An aspartate sits near the end of a helix in YgiN, a quinol monooxygenase from Bacteroidota, where its carboxylate can accept hydrogen bonds from a visiting loop. It lay in the middle of the site addressed by the nanobody described here. No binding was measured for this account: every structure and every outcome was computed.

The target sequence: MKAVKVTYTVAREFAEKNNQNIQAFLEEVKAIGDHGMRYHVFLAEDGKTFTHLSIYNNDASQKRFLALKTFLTFQQQRDENLESEPRIEALNLLHTSHAVFN

The starting nanobody: QVQLQESGGGLVQAGGSLRLSCAASGRTFSLATMGWFRQAPGKEREFVAAVSRSDGSTYYADSVKGRFTISRDNAKNTVFLQMNSLKPEDTAVYYCAGISEFLPDLPVEAVNYWGKGTQVTVSS

Predicted structure:
Amino acid sequence: MKAVKVTYTVAREFAEKNNQNIQAFLEEVKAIGDHGMRYHVFLAEDGKTFTHLSIYNNDASQKRFLALKTFLTFQQQRDENLESEPRIEALNLLHTSHAVFN
Amino acid sequence: QVQLQESGGGLVQAGGSLRLSCAASGRTFSLATMGWFRQAPGKEREFVAAVSRSDGSTYYADSVKGRFTISRDNAKNTVFLQMNSLKPEDTAVYYCAGISEFLPDLPVEAVNYWGKGTQVTVSS
């Protein structure tokens, strides 16, 4: 089971809009129902550095997510407001305290 | 804003070679992966090749493996597609693509930026 960690910093004046755009694409994901994802977004103490940690049950779930219009809109607007290159890390899930999927 | 500009297309005989180039401008550090798609008349746009900025990993559609080579000059924000042993079936408009999160078999809808395309015609 693979995970993706994405870390990036946006301009301070964009941080709230970035948060709103994240809320929008997560609402679209929730509307799918059984979407096959576990997705967490964290904000650092600086108020402008975001970390997205995602886990997918399979490649099809990930591909569907990457094609969502709200996610593409989020990416476009984030990309216009980046302070530096996003760091993207593919990770392997080694251990959990709970079942990630049923 | 990211802009992608292709060049190098044209008419070539079967068995011949062409080299495509795509220059990116604008906020190019958001382009973790650059690549090529193609669209033949009456067909869906399909993946051809991609290369990662960070580690230089390359990916190819099965139909072009061994014939096409993708490479990237990160300093110039340019990606190249060397196309050898061209066949009539390779005839298509070739589109440069900028991709923030790449996977093999990525759906066309998940591509973040497109070039305008360059025509490649392979005559028999």

Residues are numbered sequentially along each chain, not by an antibody scheme. The aspartate was the target's D79, and the binder met it with S30 from CDR1 and Y113 from CDR3. On one side, the binder's R27, F29 and R53 engaged the target from E80 to E85, where the helix gives way to a loop. On the other, CDR3 lay against the target's helical residues Q62, K63, L66, A67 and Q75. Each trial edited the running best, initially this starting design.

In trial 1, when R to Y at position 53 and Y to N at position 113 were introduced, predicted binding declined sharply. The binder's R53, in CDR2, had formed a salt bridge with the target's E85, and Y113 had hydrogen-bonded to D79. Tyrosine lacks arginine's charge, and asparagine has much less reach than tyrosine. Either could have mattered, but the variant could not be placed reliably on the target.

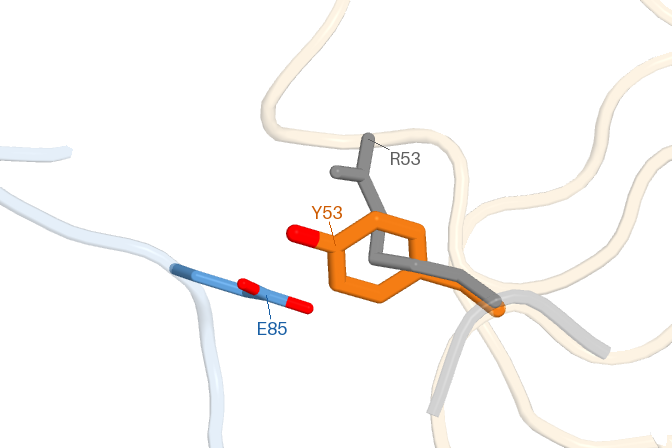
R to Y at position 53 near E85, with the variant laid onto the earlier pose; in close-ups, old side chains are gray, new ones orange and target residues blue. Only one of the repeated predictions is pictured each time, with dashes for its possible hydrogen bonds; the text counts only contacts that most of the models share.

Trial 2 made S to V at position 100 and P to E at position 107, and the variant's modelled grip was far looser than before. In CDR3, S100 had grazed the target's Q75, R78, D79 and I88, while P107 had rested on K63. Glutamate beside a lysine looks attractive, but the pair of edits removed both a small hydroxyl and a loop-stiffening ring. No dependable pose remained to tell those costs apart.

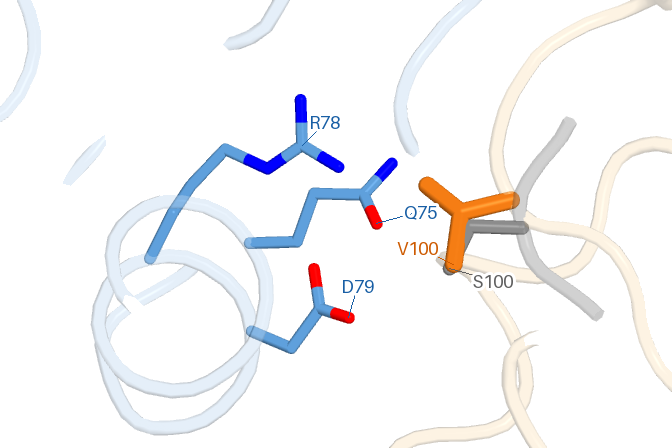
S to V at position 100, with the target's Q75, R78 and D79.

The edit in trial 3 was S to V at position 30. Its predicted effect on the binder's hold: much looser. The serine had sat against the target's D79, and the valine variant had no convincing pose. A branched, greasy side chain probably made a poor neighbour for a carboxylate that needs water or polar partners.

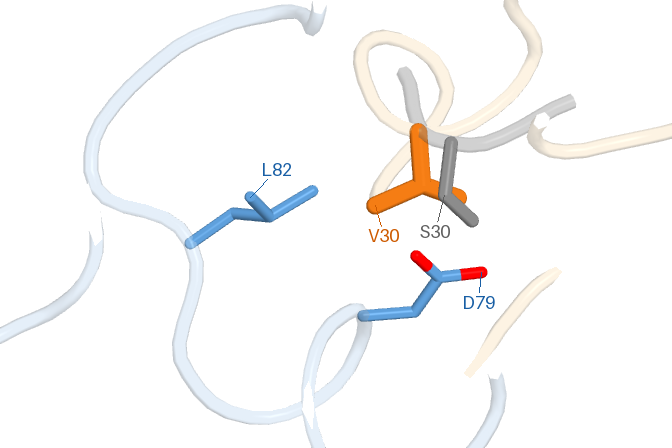
S to V at position 30, beside the target's D79 and L82.

With E to I at position 101 introduced in trial 4, computed affinity fell steeply. The binder's E101 had packed against the target's L66, so a hydrophobic replacement might seem natural. Yet the variant's placement became uncertain. The target's polar Q75 and R78 were also nearby, and may have suited glutamate better.

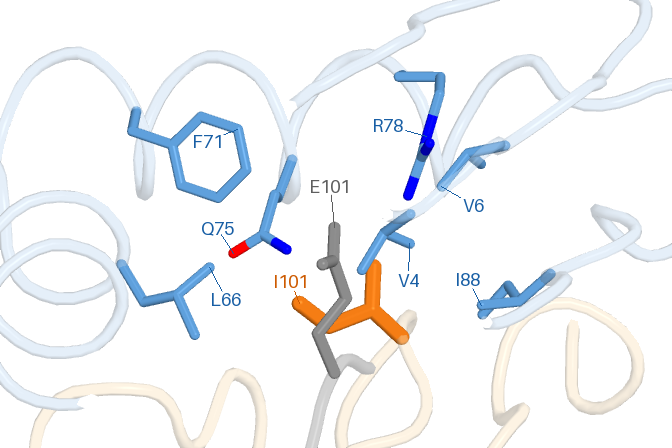
E to I at position 101, among target residues including L66, F71, Q75 and R78.

Trial 5 tried I to L at position 99, which appeared strongly unfavorable to predicted binding. The binder's I99 had no lasting contact with the target, yet its isomer left the complex without a trustworthy pose. Contacts do not explain this, though the residue may have helped support the base of CDR3.

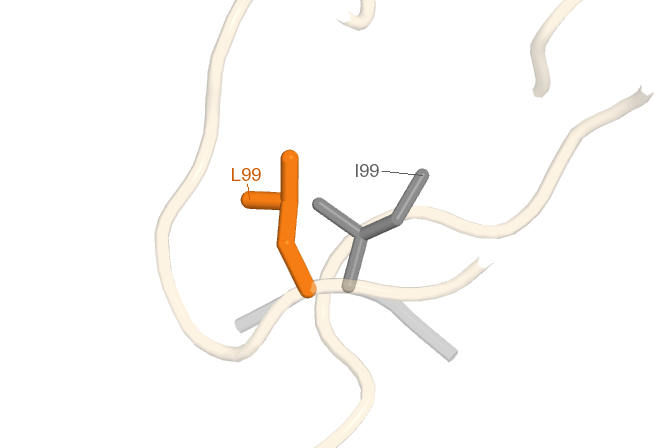
I to L at position 99, with no target residue close enough to draw.

When trial 6 introduced Y to M at position 113, modelled binding dropped a long way, and the binder could no longer be positioned with confidence. Methionine has neither the aromatic ring nor the hydroxyl that had reached the target's D79. This edit came alone, suggesting that losing the tyrosine could also have been enough to spoil trial 1.

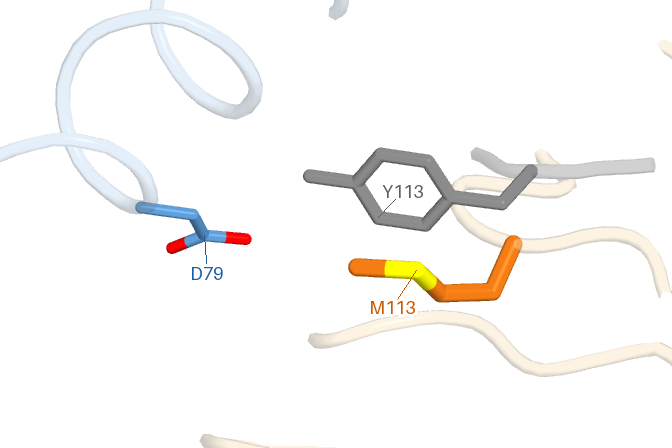
Y to M at position 113, next to the target's D79.

Trial 7 combined R to K at position 53 with E to D at position 101, and the predicted grip was looser than before. The binder's K53 kept the salt bridge to the target's E85 and packed against it. The shorter D101 lost the packing on L66 and only brushed V6, Q75 and I88, while the binder's L103 came away from Q62. That points toward the lost length at position 101, although the two edits were not separated.

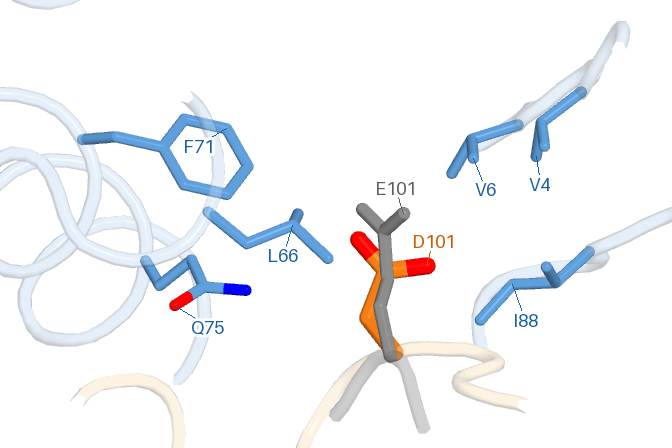
E to D at position 101, with target residues including V6, L66, Q75 and I88.

The edits in trial 8 were F to L at position 29 and P to F at position 104. Their computed effect on the hold: far looser. The binder's F29 had lain across the target's L82, S84 and E85, and the backbone at P104 had hydrogen-bonded to K63. Leucine offers less flat surface, and replacing proline can reshape a loop. With no credible pose, the blame could not be assigned.

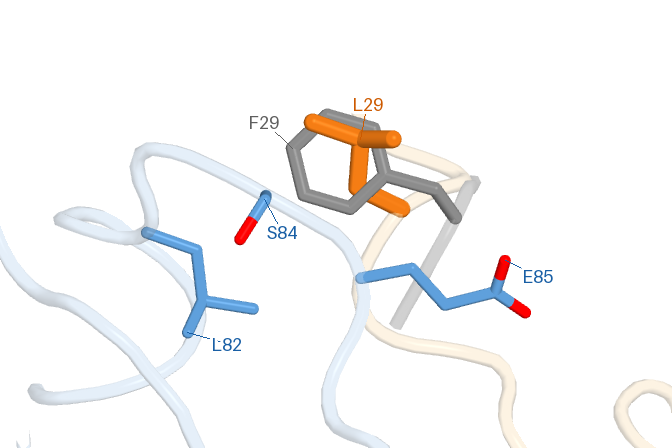
F to L at position 29, against the target's L82, S84 and E85.

With L to I at position 106 and Y to N at position 113 introduced in trial 9, expected affinity fell heavily and the pose was again unreliable. The binder's L106 had only skimmed the target's L66, whereas Y113 had bonded to D79. Given trial 6, the missing tyrosine was the likelier cause.

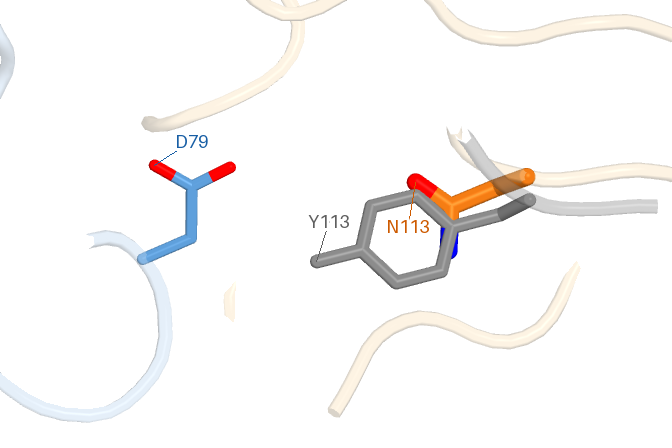
Y to N at position 113, near the target's D79.

In trial 10, L to I at position 103 seemed favorable to binding, as predicted, and the variant became the running best. Isoleucine packed on the same target residues as leucine had: Q62, K63 and L66. The leucine and the carbon stems of its two polar neighbours can offer a hydrophobic seat. Moving the branch closer to the backbone may have fitted that seat better or steadied CDR3.

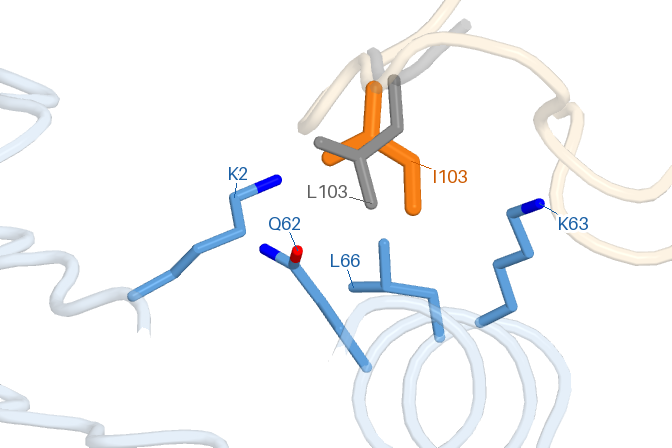
L to I at position 103, with the target's Q62, K63 and L66.

When trial 11 introduced T to A at position 33, predicted binding improved, and this edit was carried forward too. Neither residue at this CDR1 position touched the target consistently. A salt bridge that the previous design had made between the binder's D105 and the target's K63 even disappeared. The contacts do not account for the gain, which may have arisen within the nanobody.

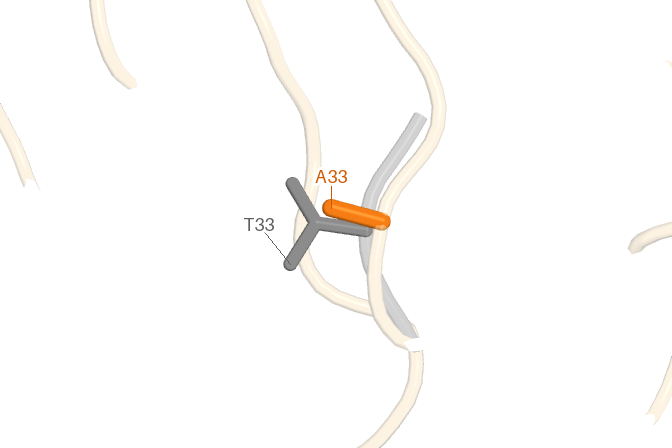
T to A at position 33, with no target residue within drawing range.

Trial 12 paired E to V at position 109 with A to G at position 110, and the modelled grip was much looser than before. The binder's E109 had been at the fringe of the target's A67 and L72, and A110 had packed on L66. Glycine removes that methyl group and loosens the backbone, while valine removes a charge. The variant had no clear pose to show which mattered.

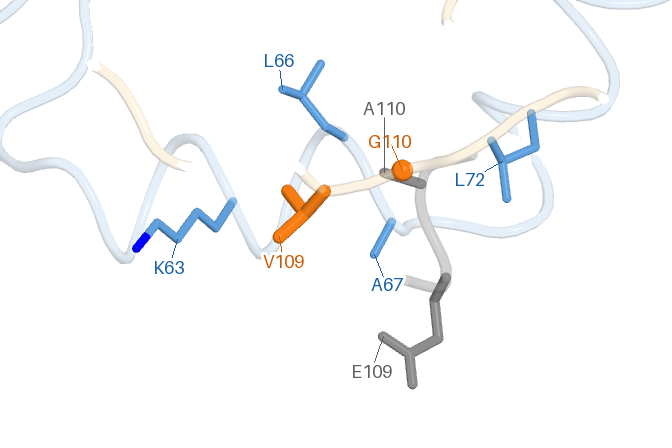
E to V at position 109 and A to G at position 110, laid onto the earlier pose near the target's K63, L66, A67 and L72.

The edits in trial 13 were S to K at position 30 and I to W at position 103. Their predicted effect on the hold: far looser, with no reliable placement. Lysine might in principle have paired with the target's D79, but it is much longer than the serine that sat there. Tryptophan may likewise have crowded Q62, K63 and L66. Excess bulk at either position was a plausible cause.

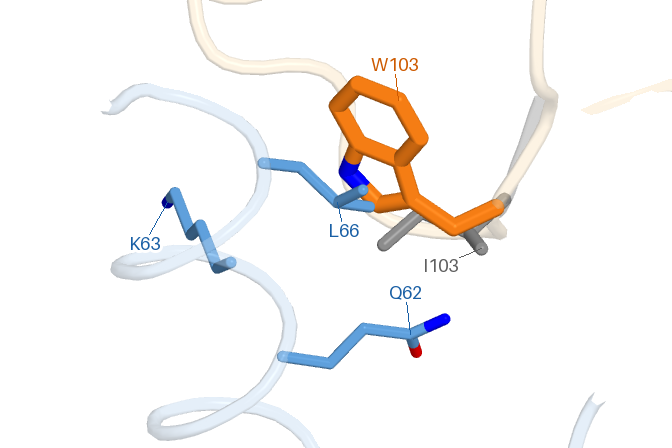
I to W at position 103, beside the target's Q62, K63 and L66.

With L to T at position 106 introduced in trial 14, computed affinity held steady. Threonine gave up leucine's faint touch on the target's L66. Elsewhere, the binder's D105 packed and formed a salt bridge with K63, and Y113 recovered its hydrogen bond to D79, which the running best had lacked. These shifts brought no net benefit, and L106 stayed.

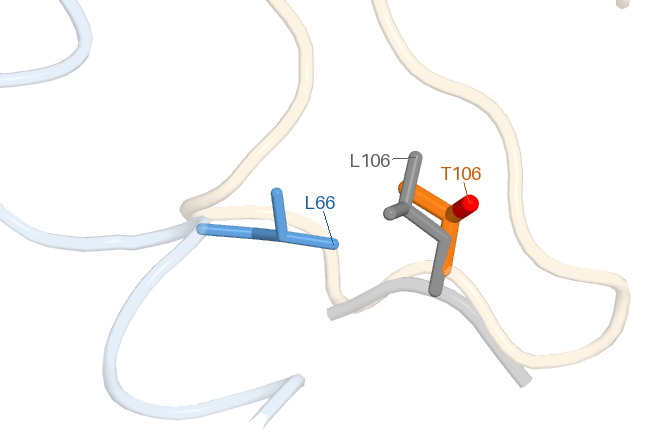
L to T at position 106, near the target's L66.

Trial 15 revisited E to I at position 101, now alongside I103 and A33, and it appeared unfavorable to predicted binding. The loss was milder than in trial 4, and a pose survived. Isoleucine still packed on the target's L66, and the binder's D105 gained a salt bridge to K63. Touching L66 was apparently not enough, so glutamate's combination of reach and polarity may have been what counted.

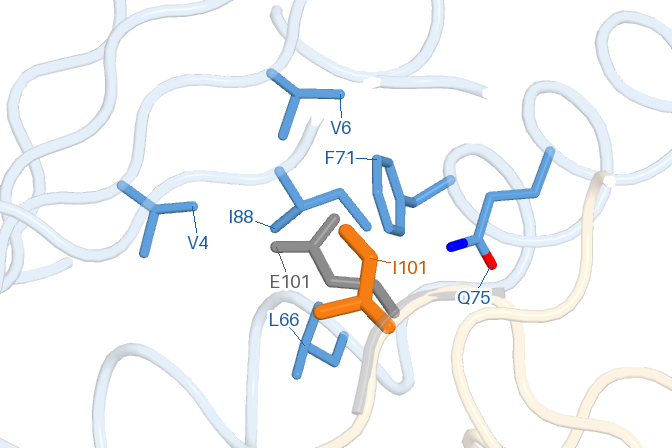
E to I at position 101, among target residues including V6, L66, F71 and Q75.

When trial 16 introduced L to M at position 106 and A to S at position 110, modelled binding declined. The binder's M106 made no regular target contact. S110 kept the packing on L66 and added hydrogen bonding to the backbone of L66 and A67, while D105 again paired with K63. The added contacts do not explain a loss, though burying a hydroxyl can cost more than its bonds repay. Methionine could also have been responsible.

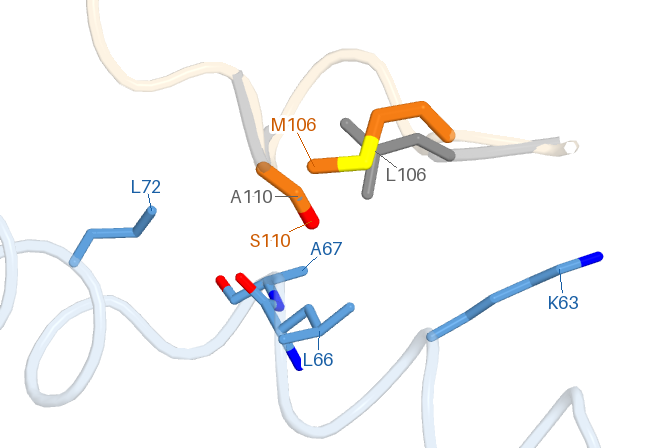
A to S at position 110 and L to M at position 106, with the target's K63, L66, A67 and L72.

Trial 17 made I to V at position 103 and A to F at position 110, and the predicted grip was far looser than before. Both original binder residues had leaned on the target's L66, with I103 also covering Q62 and K63. Valine may have underfilled one spot, or phenylalanine overfilled the other. The pose was too uncertain to decide.

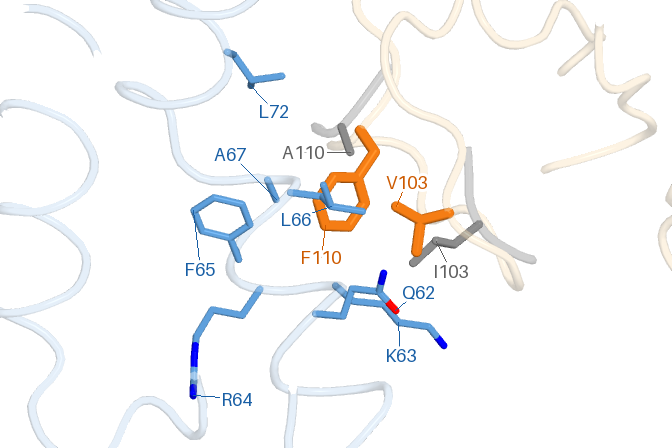
A to F at position 110 and I to V at position 103, laid onto the earlier pose by target residues including Q62, K63, L66 and A67.

The edits in trial 18 were R to K at position 27 and V to A at position 108. Their computed effect on the hold: tighter, so both joined the running best. The binder's R27 had hydrogen-bonded to the target backbone at D79, E80 and L82. Lysine kept the bonds to E80 and L82 and the packing on E80, a sensible role for a positive group at a helix end, where carbonyls are exposed. Position 108 had no stable target contact before or after, but the binder's A110 regained A67 and Y113 regained its bond to D79. Either edit could have supplied the gain.

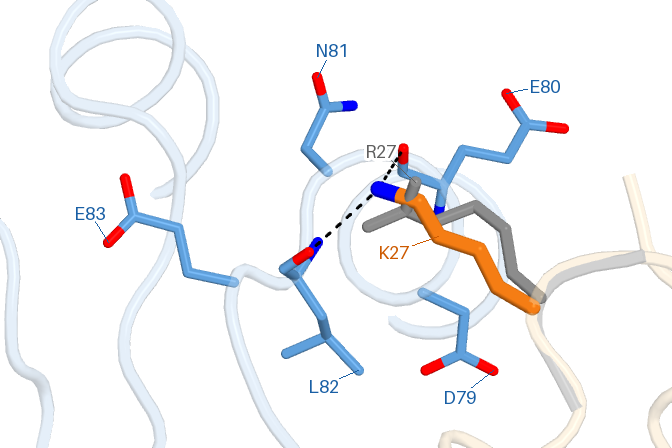
R to K at position 27, beside the target's D79 through E83.

With D to E at position 105 introduced in trial 19, predicted affinity was essentially unchanged. The binder's aspartate had hardly reached the target's K63, and the longer glutamate formed a salt bridge with it. An exposed ion pair competes with water, which may be why it added so little. D105 was retained.

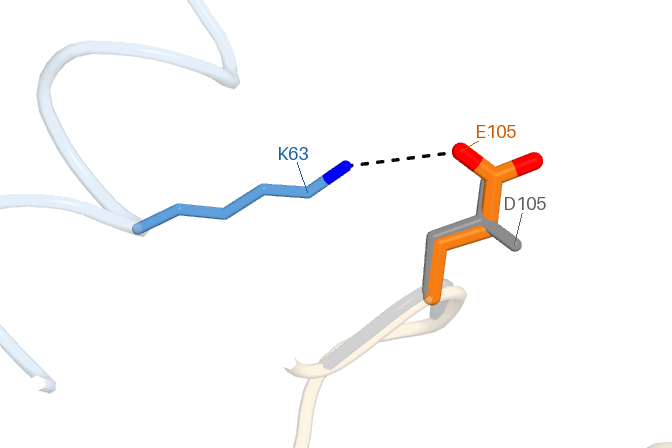
D to E at position 105, next to the target's K63.

The best design overall was the one from trial 18. It carried K27, A33, I103 and A108, had a confidently modelled interface, and was predicted to bind far better than the start.

The final sequence: QVQLQESGGGLVQAGGSLRLSCAASGKTFSLAAMGWFRQAPGKEREFVAAVSRSDGSTYYADSVKGRFTISRDNAKNTVFLQMNSLKPEDTAVYYCAGISEFIPDLPAEAVNYWGKGTQVTVSS

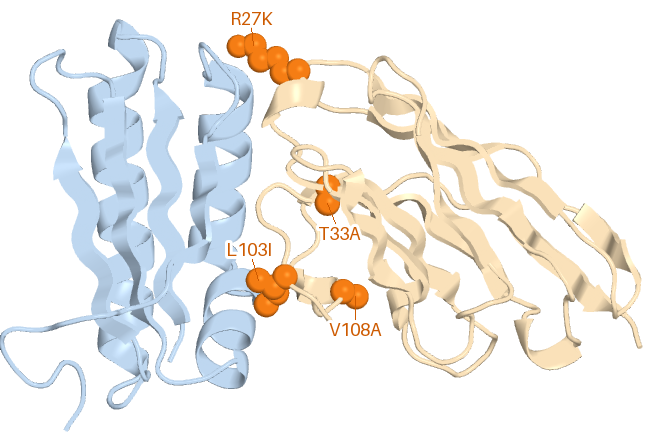
The final complex, with the target pale blue, the binder pale orange and the side chains that differ from the start as orange spheres.

Around the target's D79, the predictions favored polar partners: a small serine at binder position 30 and tyrosine at 113, which in the final design also packed on Q76. There, the binder's S100 hydrogen-bonded to D79 as well, and N112 to Q75. Toward the target's loop, the favored design had lysine at 27 for the backbone of E80 and L82, phenylalanine at 29 across L82, S84 and E85, and arginine at 53 for E85, although none of those choices was tested alone.

Around the target's Q62, K63, L66 and A67, the predictions favored a close fit: isoleucine at binder position 103, glutamate at 101, proline at 107 and alanine at 110, the last two challenged only in paired edits. Away from direct contact, they preferred alanine at 33 and isoleucine at 99. They argued against hydrophobic swaps at 30, 101 and 113, and, less certainly, against extra bulk at 103 or 110. They also gave little reason to chase a salt bridge to K63, which came and went without tracking the predicted strength of binding.